# Nanobody substitutions against tick Adf-1-like

The target is transcription factor Adf-1-like from Dermacentor andersoni.

Target sequence: MTPKVSAAMLIDAVKSHPVLYDKTHHLYKDTYHKNEIWAKIAEELGVSSALCQKKFKNLKDTFTKTKNQIRDSMKSGAGAHDVPLVKWKHFEAMTGIMEAVYQEPILCSNLEFGSFDG

Starting nanobody, numbered sequentially along the chain: QVQLQESGGGLVQPGGSLRLSCAASGDIVEFLFSGWYRQAPGHQRELVAVKLSEKISDYTESVKGRFTISRDNARKMVYLQMNSLKPEDTAVYYCNAFVGPDGVTEGLLYKYWGQGTQVTVSS

Co-folded model of the target and the binder:
């Protein structure tokens, strides 16, 4: 029986512990403290801390990929319907975390409002 | 079949305000990512504002602090509140949206465009 990490439960658990992702948190550089939190999360989810951390990294990577796909779809010009956008169910839940990870709103540096050809 | 219809455009004096509305109609189940574009005569259409989630909005630099995009998924509406209007804001404003099935947490979203509404800011 292979343990499975629930993305929704992991996201909620990580949100409860900003020290894991918020670089402005006063204990952000305290690796011992962060590892104890990861161990607590892992116990709550019934899996290893390594699996939790790997899954969270994958969630961050998926958010960035999804954000870029949305950006590209919004820039593609009027009337173009070549490629449907794939909705990712965790995008909303991850937005708060990722704003703290980037240390800025998702808006300016991660979504380009460059010139676009109409 | 989905249709988007803009409304709320008109003639205003500089410094005035307008609220544009974008209503989705047809066989609509979920109204998600959306944006507003504008096109002045002789210019290319430009992106003005996007709404990516309940918390994430972004704006082209020339309208930051003056324009606010919002949406109401229950009513299938997207809005653009335009304050402190300037003559350079004069354009036809278009909404777009990605629309998909209700209750779907993952799936395909299709892009739709409205017909446009004229905004004229005259000195």
């Amino acid at each position: 029986m292979t343990p499975k990490v629930s993305a929704a439960m992991l996201i909620d658990a990580v949100k409860s512990h900003p020290v894991l992702y918020d670089k402005t948190h006063h204990l952000y550089k305290d690796t011992y403290h962060k590892n104890e939190i990861w161990a607590k999360i892992a116990e709550e989810l019934g899996v290893s801390s390594a699996l939790c951390q790997k899954k969270f990294k994958n969630l961050k990577d998926t958010f960035t990929k999804t954000k870029n796909q949305i950006r590209d779809s919004m820039k593609s010009g009027a009337g173009a319907h070549d490629v449907p956008l794939v909705k990712w169910k965790h995008f909303e839940a991850m937005t708060g975390i990722m704003e703290a990870v980037y240390q800025e709103p998702i808006l300016c540096s991660n979504l380009e409002f460059g010139s676009f050809d109409g | 079949q989905v249709q988007l219809q803009e409304s709320g455009g008109g003639l205003v004096q500089p410094g005035g305000s307008l609220r544009l509305s974008c209503a989705a109609s047809g066989d609509i189940v979920e109204f998600l990512f959306s944006g507003w574009y504008r096109q002045a005569p002789g210019h290319q259409r430009e992106l003005v504002a996007v709404k990516l989630s309940e918390k994430i909005s972004d704006y082209t630099e020339s309208v930051k602090g003056r324009f606010t995009i919002s949406r109401d998924n229950a009513r299938k509406m997207v809005y653009l509140q335009m304050n402190s209007l300037k003559p350079e804001d004069t354009a036809v404003y278009y909404c777009n949206a990605f629309v998909g099935p209700d209750g779907v947490t993952e799936g395909l979203l299709y892009k739709y465009w409205g017909q446009g509404t004229q905004v004229t800011v005259s000195s």

All structures and binding outcomes here are computed predictions, and none comes from an assay.

## Contacts across the CDR loops

Step 1 makes p.Phe98Leu and p.Tyr110Lys in the nanobody's CDR3. Phe98 packs against target Ser73 and Leu85, and Tyr110 against target Pro84. The variant seems, in prediction, to bind less strongly than the starting design, our incumbent. No reliable pose emerges. Losing two rings may strip away useful packing, though their effects cannot be separated.

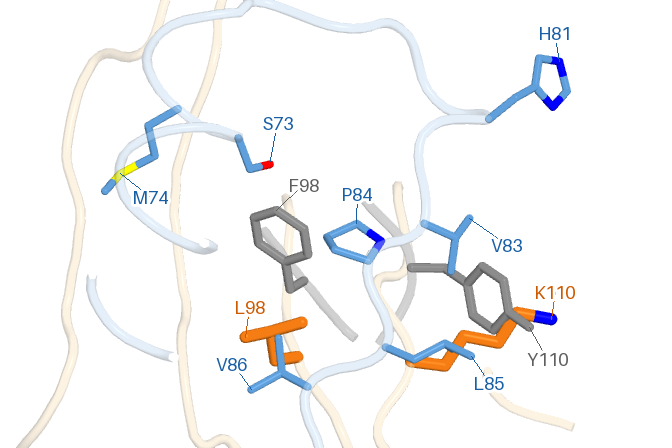
Substitutions p.Phe98Leu and p.Tyr110Lys near target Ser73, Pro84 and Leu85, with old side chains gray, new ones orange and target residues blue. Dashes in these pictures mark polar contacts in a single prediction; a bond that most other predictions lack is treated as absent in the text.

Step 2 pairs p.Ser57Thr in CDR2 with p.Glu106Tyr in CDR3. Ser57 has no stable contact, while Glu106 rests on target Lys89. Predicted affinity comes out behind the incumbent's. The pose is uncertain, but an acid may suit this lysine better than a ring does.

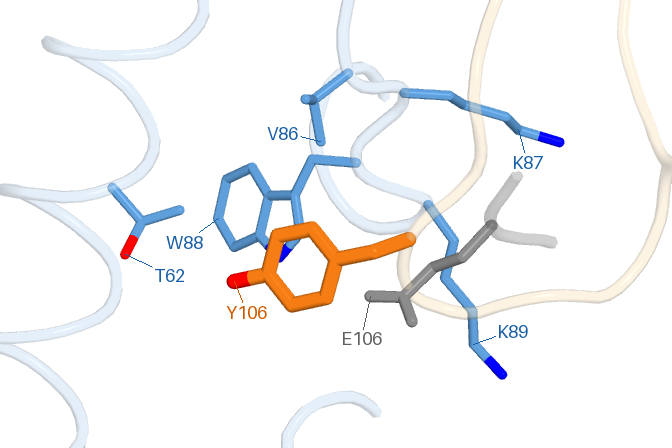
Substitution p.Glu106Tyr near target Lys87, Trp88 and Lys89.

Step 3 is p.Phe33Tyr alone, at a CDR1 ring that lies against target Ile70, Leu85 and Phe91. It is likely beneficial for predicted binding, and the variant becomes the incumbent. Tyrosine keeps all three hydrophobic partners. Its hydroxyl makes no evident hydrogen bond, so the contacts leave the gain unexplained.

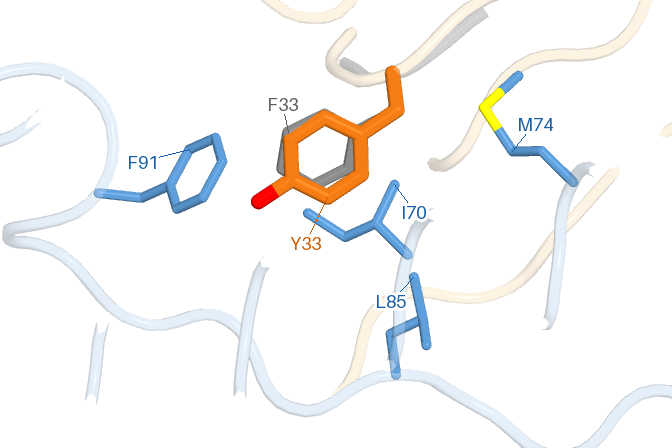
Substitution p.Phe33Tyr among target Ile70, Leu85 and Phe91.

Step 4 combines p.Ser53Tyr and p.Asp58Leu in CDR2. Ser53 grazes target Glu92 and Thr95, and Asp58 meets target Leu107 and Leu111. This binder is expected to bind less avidly than the incumbent. It has no dependable pose. Leucine looks a natural match for those target leucines, but the bulky tyrosine may crowd its site, or the aspartate may matter.

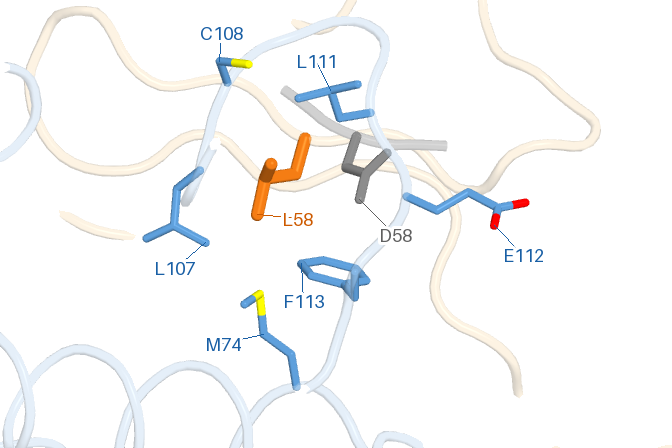
Substitution p.Asp58Leu near target Leu107, Leu111 and Phe113.

## Along the target's Leu85 to Lys89 loop

Step 5 tries p.Glu106Met with p.Leu109Gln. Glu106 touches target Lys89. Leu109 in CDR3 hydrogen-bonds to target Leu85, backbone to backbone, and packs against that residue and target Lys87. The model suggests far weaker binding than the incumbent's. No pose is trustworthy. A long polar side chain may disturb the backbone pairing, and the lost acid may add to the cost.

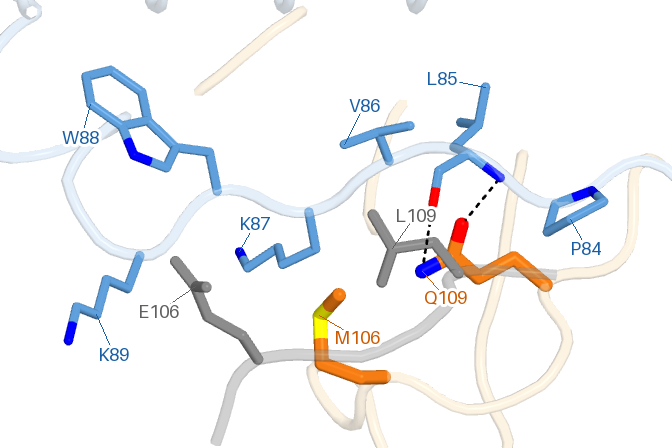
Substitutions p.Leu109Gln and p.Glu106Met beside target Leu85, Lys87 and Lys89.

Step 6 makes p.Gly103Asp and p.Leu109Lys. The backbone of Gly103 hydrogen-bonds to target Lys87, which Leu109 also touches. Computed affinity falls far behind the incumbent's. The variant cannot be placed with confidence. The new lysine could repel target Lys87, and replacing glycine could strain the CDR3 turn.

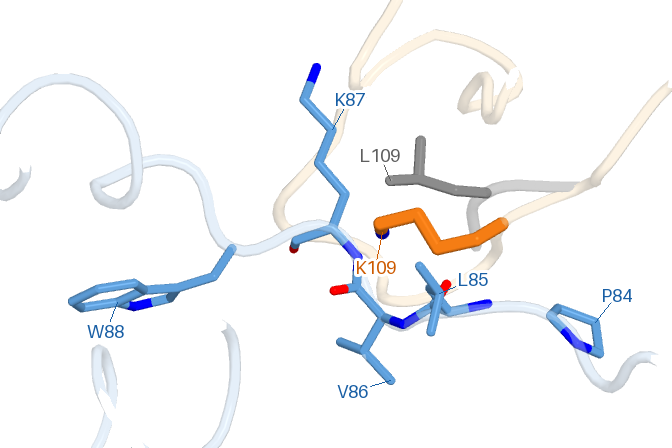
Substitution p.Leu109Lys, with the variant laid onto the earlier design's pose, near target Leu85 and Lys87.

Step 7 brings p.Leu32Tyr in CDR1 and p.Asn96Met at the base of CDR3. Leu32 leans on target Lys87, and Asn96 just reaches target Met74. The pair is predicted to be neutral for binding, so the incumbent stays. Tyr32 keeps the lysine contact and Met96 packs against target Met74. Binder Glu30, however, loses its salt bridge to target Lys87, so gains and losses may cancel.

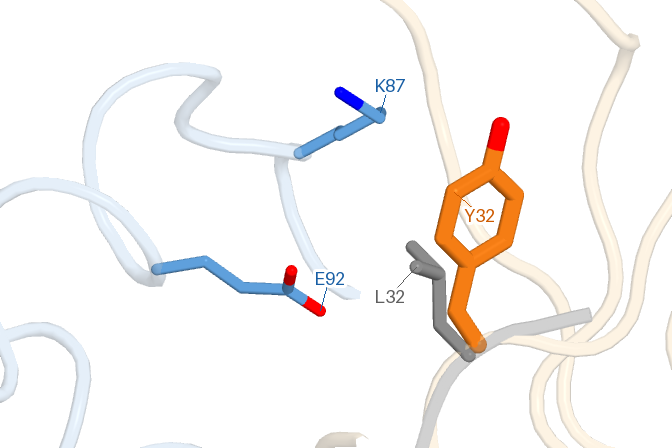
Substitution p.Leu32Tyr near target Lys87 and Glu92.

## The helical face and its neighbours

Step 8 makes p.Leu52Tyr in CDR2 and p.Val104Glu in CDR3. Leu52 only brushes target Ile70 and Met74, as Val104 does target Lys89. The binder is expected to bind more avidly than the incumbent and replaces it, carrying both substitutions forward. In a shifted pose, Tyr52 packs against target Lys67, Ile70, Arg71 and Phe91, while Glu104 stays marginal. The ring probably fills space that leucine leaves open, although the acid may also help near the target's lysines.

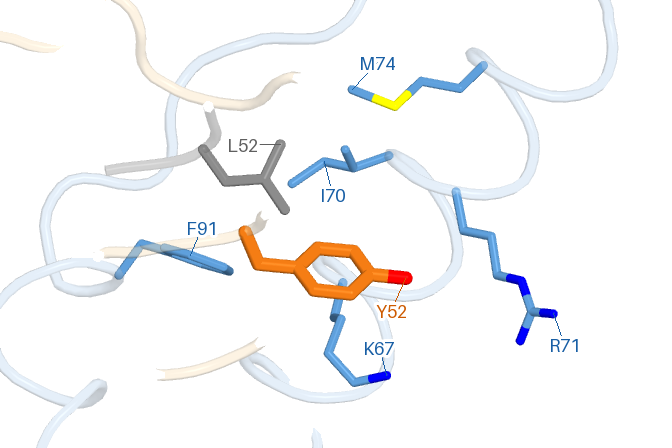
Substitution p.Leu52Tyr among target Lys67, Ile70, Arg71 and Phe91.

Step 9 applies p.Tyr52Asp and p.Leu109Arg. Tyr52 holds the helical contacts just described, and Leu109 lies along target Leu85, Val86 and Lys87. The variant appears in the model to bind far less strongly than the incumbent. No credible pose results. Aspartate is too small to replace the ring, and arginine brings positive charge toward target Lys87, so either could be responsible.

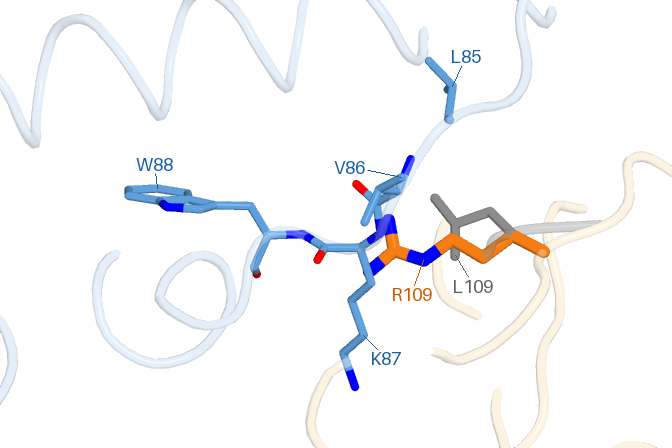
Substitution p.Leu109Arg, with the variant laid onto the earlier design's pose, beside target Leu85, Val86 and Lys87.

Step 10 couples p.Tyr52Leu with p.Pro101Leu. Tyr52 again starts against the target's helices, while Pro101 in CDR3 packs on target Lys87 and hydrogen-bonds to it through the backbone. Predicted affinity trails the incumbent's. The pose moves, Leu52 only skims target Ile70 and Met74, and Leu101 finds no lasting partner. This fits a role for the ring at 52, though proline may also help shape CDR3.

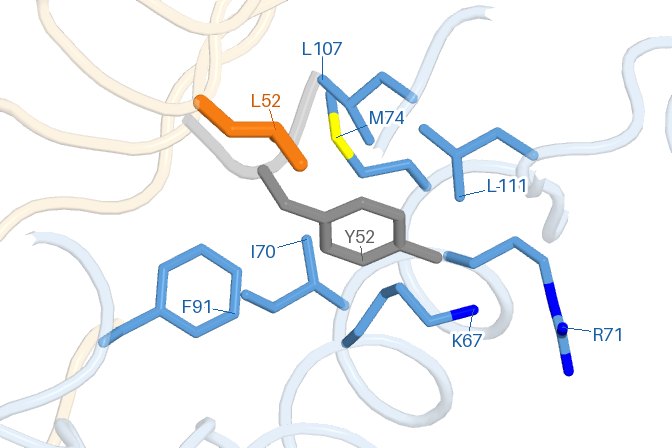
Substitution p.Tyr52Leu near target Lys67, Ile70, Arg71, Met74 and Phe91.

Step 11 introduces p.Leu32Gly and p.Phe98Trp. Leu32 contacts target Lys87, and Phe98 sits against target Ser73, Met74 and Leu85. Relative to the incumbent, the pair is predicted to be strongly detrimental. Gly32 loses its contact, Trp98 packs on target Pro84 and Leu85 and no longer on the helix, and binder Pro101 lets go of target Lys87. A gap at 32 and extra bulk at 98 plausibly unsettle the grip on the target's loop.

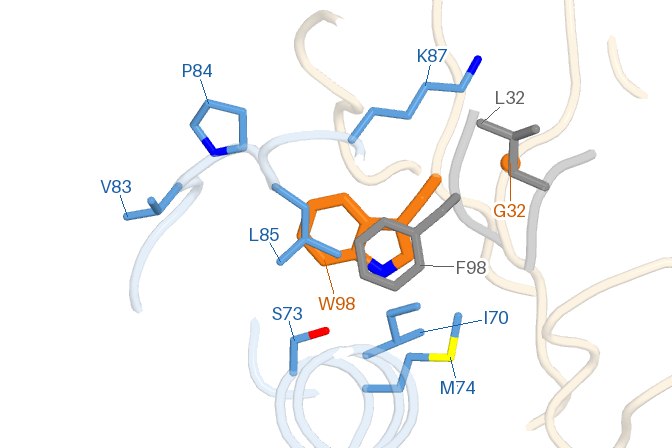
Substitutions p.Phe98Trp and p.Leu32Gly near target Ser73, Met74, Pro84, Leu85 and Lys87.

Step 12 makes p.Lys55Glu in CDR2 and p.Asn96Ile. Lys55 packs against target Thr95 and Glu99 and forms a salt bridge with the latter, while Asn96 now rests on target Met74. By prediction, this binder should bind far more avidly than the incumbent, and it takes over with both substitutions. Glu55 hydrogen-bonds to target Thr95 and packs on target Thr95, Gly96 and Glu99. Ile96 offers target Met74 a nonpolar partner. That match or the new hydrogen bond may outweigh the lost salt bridge, but neither substitution is tested alone.

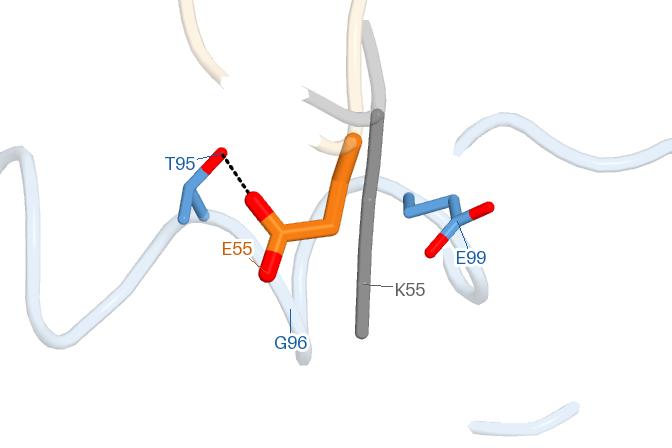
Substitution p.Lys55Glu beside target Thr95, Gly96 and Glu99.

Step 13 tries p.Tyr33Asp and p.Tyr52Glu. Both rings pack on target Ile70 and Phe91, and Tyr52 also on target Lys67 and Arg71. Modelled binding seems far weaker than the incumbent's. In an altered pose, Asp33 forms a salt bridge with target Lys67 and Glu52 with target Arg71, but both lose target Phe91, and binder Glu30 nears the like-charged target Glu92. Exposed ion pairs apparently cannot replace aromatic packing here.

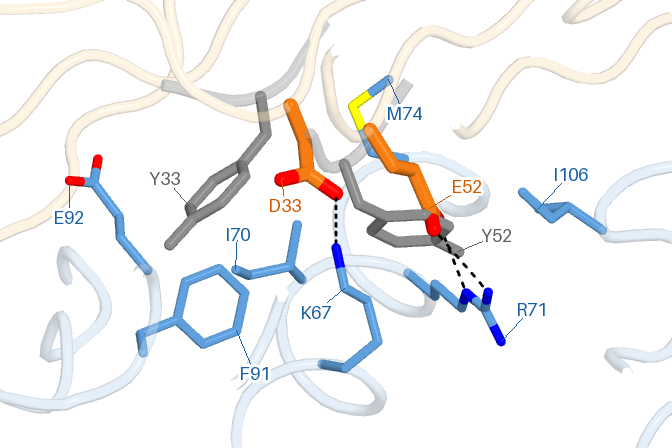
Substitutions p.Tyr52Glu and p.Tyr33Asp among target Lys67, Ile70, Arg71 and Phe91.

## Around the edges of the site

Step 14 makes p.Ser34Met in CDR1 and p.Glu104Tyr. Ser34 lightly touches target Met74, as Glu104 does target Lys87 and Lys89. Computed affinity comes out far behind the incumbent's. Neither new side chain holds a contact, the pose shifts, and hydrogen bonds from binder Ser53 to target Thr95 and binder Pro101 to target Lys87 disappear. Added bulk or the lost negative charge may displace the binder.

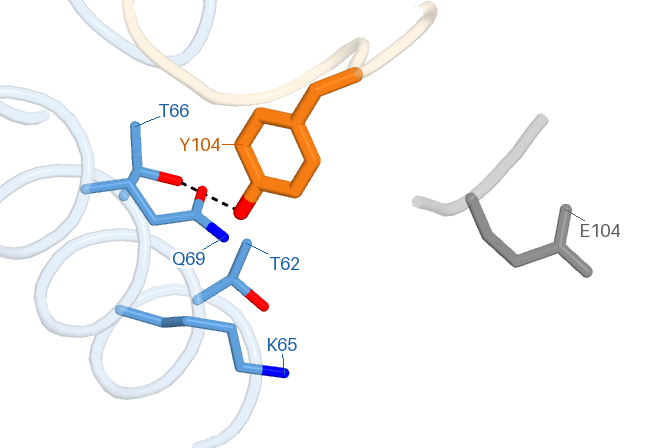
Substitution p.Glu104Tyr, with the old binder laid onto the new pose, near target Thr62, Lys65, Thr66 and Gln69.

Step 15 is p.Asp102Asn alone, at a CDR3 residue that grazes target Lys87. It is likely neutral for predicted binding, and the incumbent is retained. Asparagine makes the same faint contact, suggesting that this particular charge contributes little.

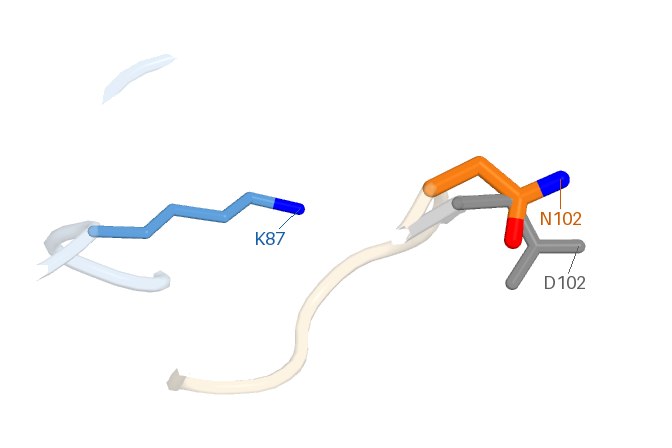
Substitution p.Asp102Asn near target Lys87.

Step 16 combines p.Ser34Val and p.Leu109Ala. Ser34 skims target Met74, while Leu109 pairs with the backbone of target Leu85 and packs on target Leu85 and Lys87. The binder is expected to bind as avidly as the incumbent, which stays. Val34 remains marginal, and Ala109 keeps the backbone hydrogen bond without the packing. Unless new contacts elsewhere compensate, position 109 seems to depend more on its backbone than on leucine's bulk.

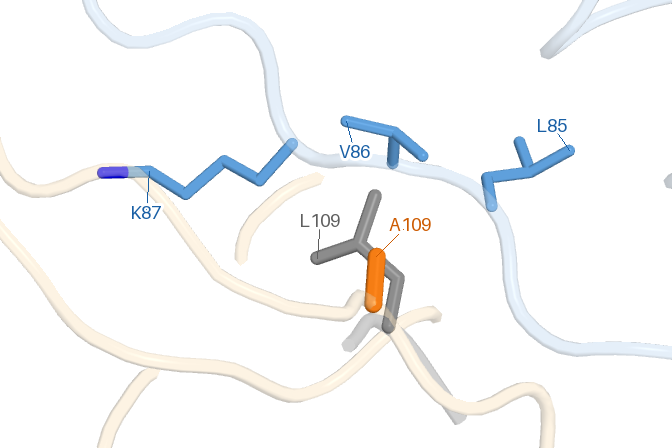
Substitution p.Leu109Ala beside target Leu85, Val86 and Lys87.

Step 17 is p.Ile56Leu in CDR2, where isoleucine nestles among target Phe63, Thr95, Met98, Glu99 and Tyr102. The variant seems, as modelled, to bind less strongly than the incumbent. Leucine reaches target Lys67 but loses target Thr95 and Met98. Since the two side chains are isomers, the position of the branch probably decides the fit.

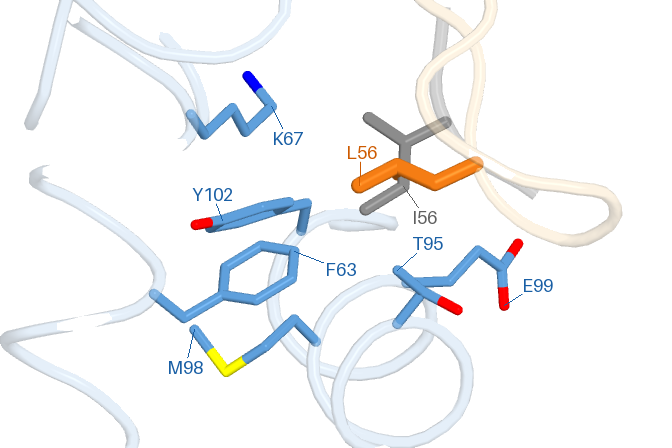
Substitution p.Ile56Leu among target Phe63, Thr95, Met98 and Tyr102.

## The interface as a whole

The best design comes from step 12 and carries p.Phe33Tyr, p.Leu52Tyr, p.Lys55Glu, p.Asn96Ile and p.Val104Glu. It has a confidently modelled interface and is predicted to bind far better than the starting nanobody.

Final sequence: QVQLQESGGGLVQPGGSLRLSCAASGDIVEFLYSGWYRQAPGHQRELVAVKYSEEISDYTESVKGRFTISRDNARKMVYLQMNSLKPEDTAVYYCIAFVGPDGETEGLLYKYWGQGTQVTVSS

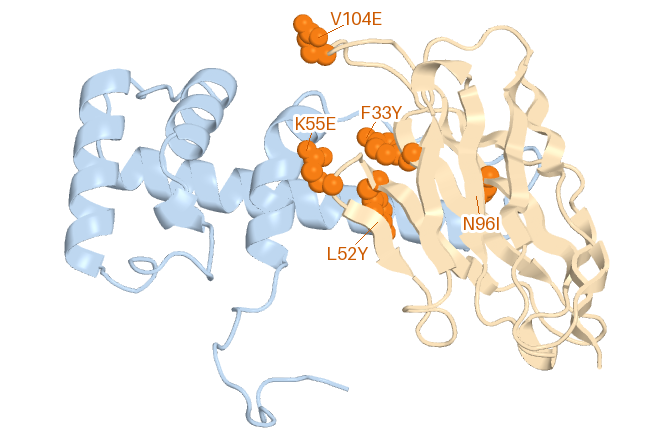
The whole final complex, with the target pale blue, the binder pale orange and side chains that differ from the start as orange spheres.

On the target's helices, the predictions favor shape-matched packing. Binder Tyr33 and Tyr52 cover target Ile70 and Phe91, Phe98 spans target Met74 and Leu85, and Ile56 fits between target Phe63 and Met98. Binder Ile96 against target Met74 and Glu55 hydrogen-bonded to target Thr95 are favored as a pair.

Along the target's loop, they favor intact CDR3 backbone bonds, from binder Pro101, Gly103 and Gly107 to target Lys87 and from binder position 109 to target Leu85. Leucine or alanine appears acceptable at 109, leucine or tyrosine at 32, and the glutamates at 104 and 106 look worth keeping near the target's lysines.

The predictions argue against leucine at binder position 56. On evidence from paired substitutions only, they also argue against acids at 33 and 52, glycine at 32, resizing Phe98, added bulk at 34 and 104, and long polar or positively charged side chains at 109.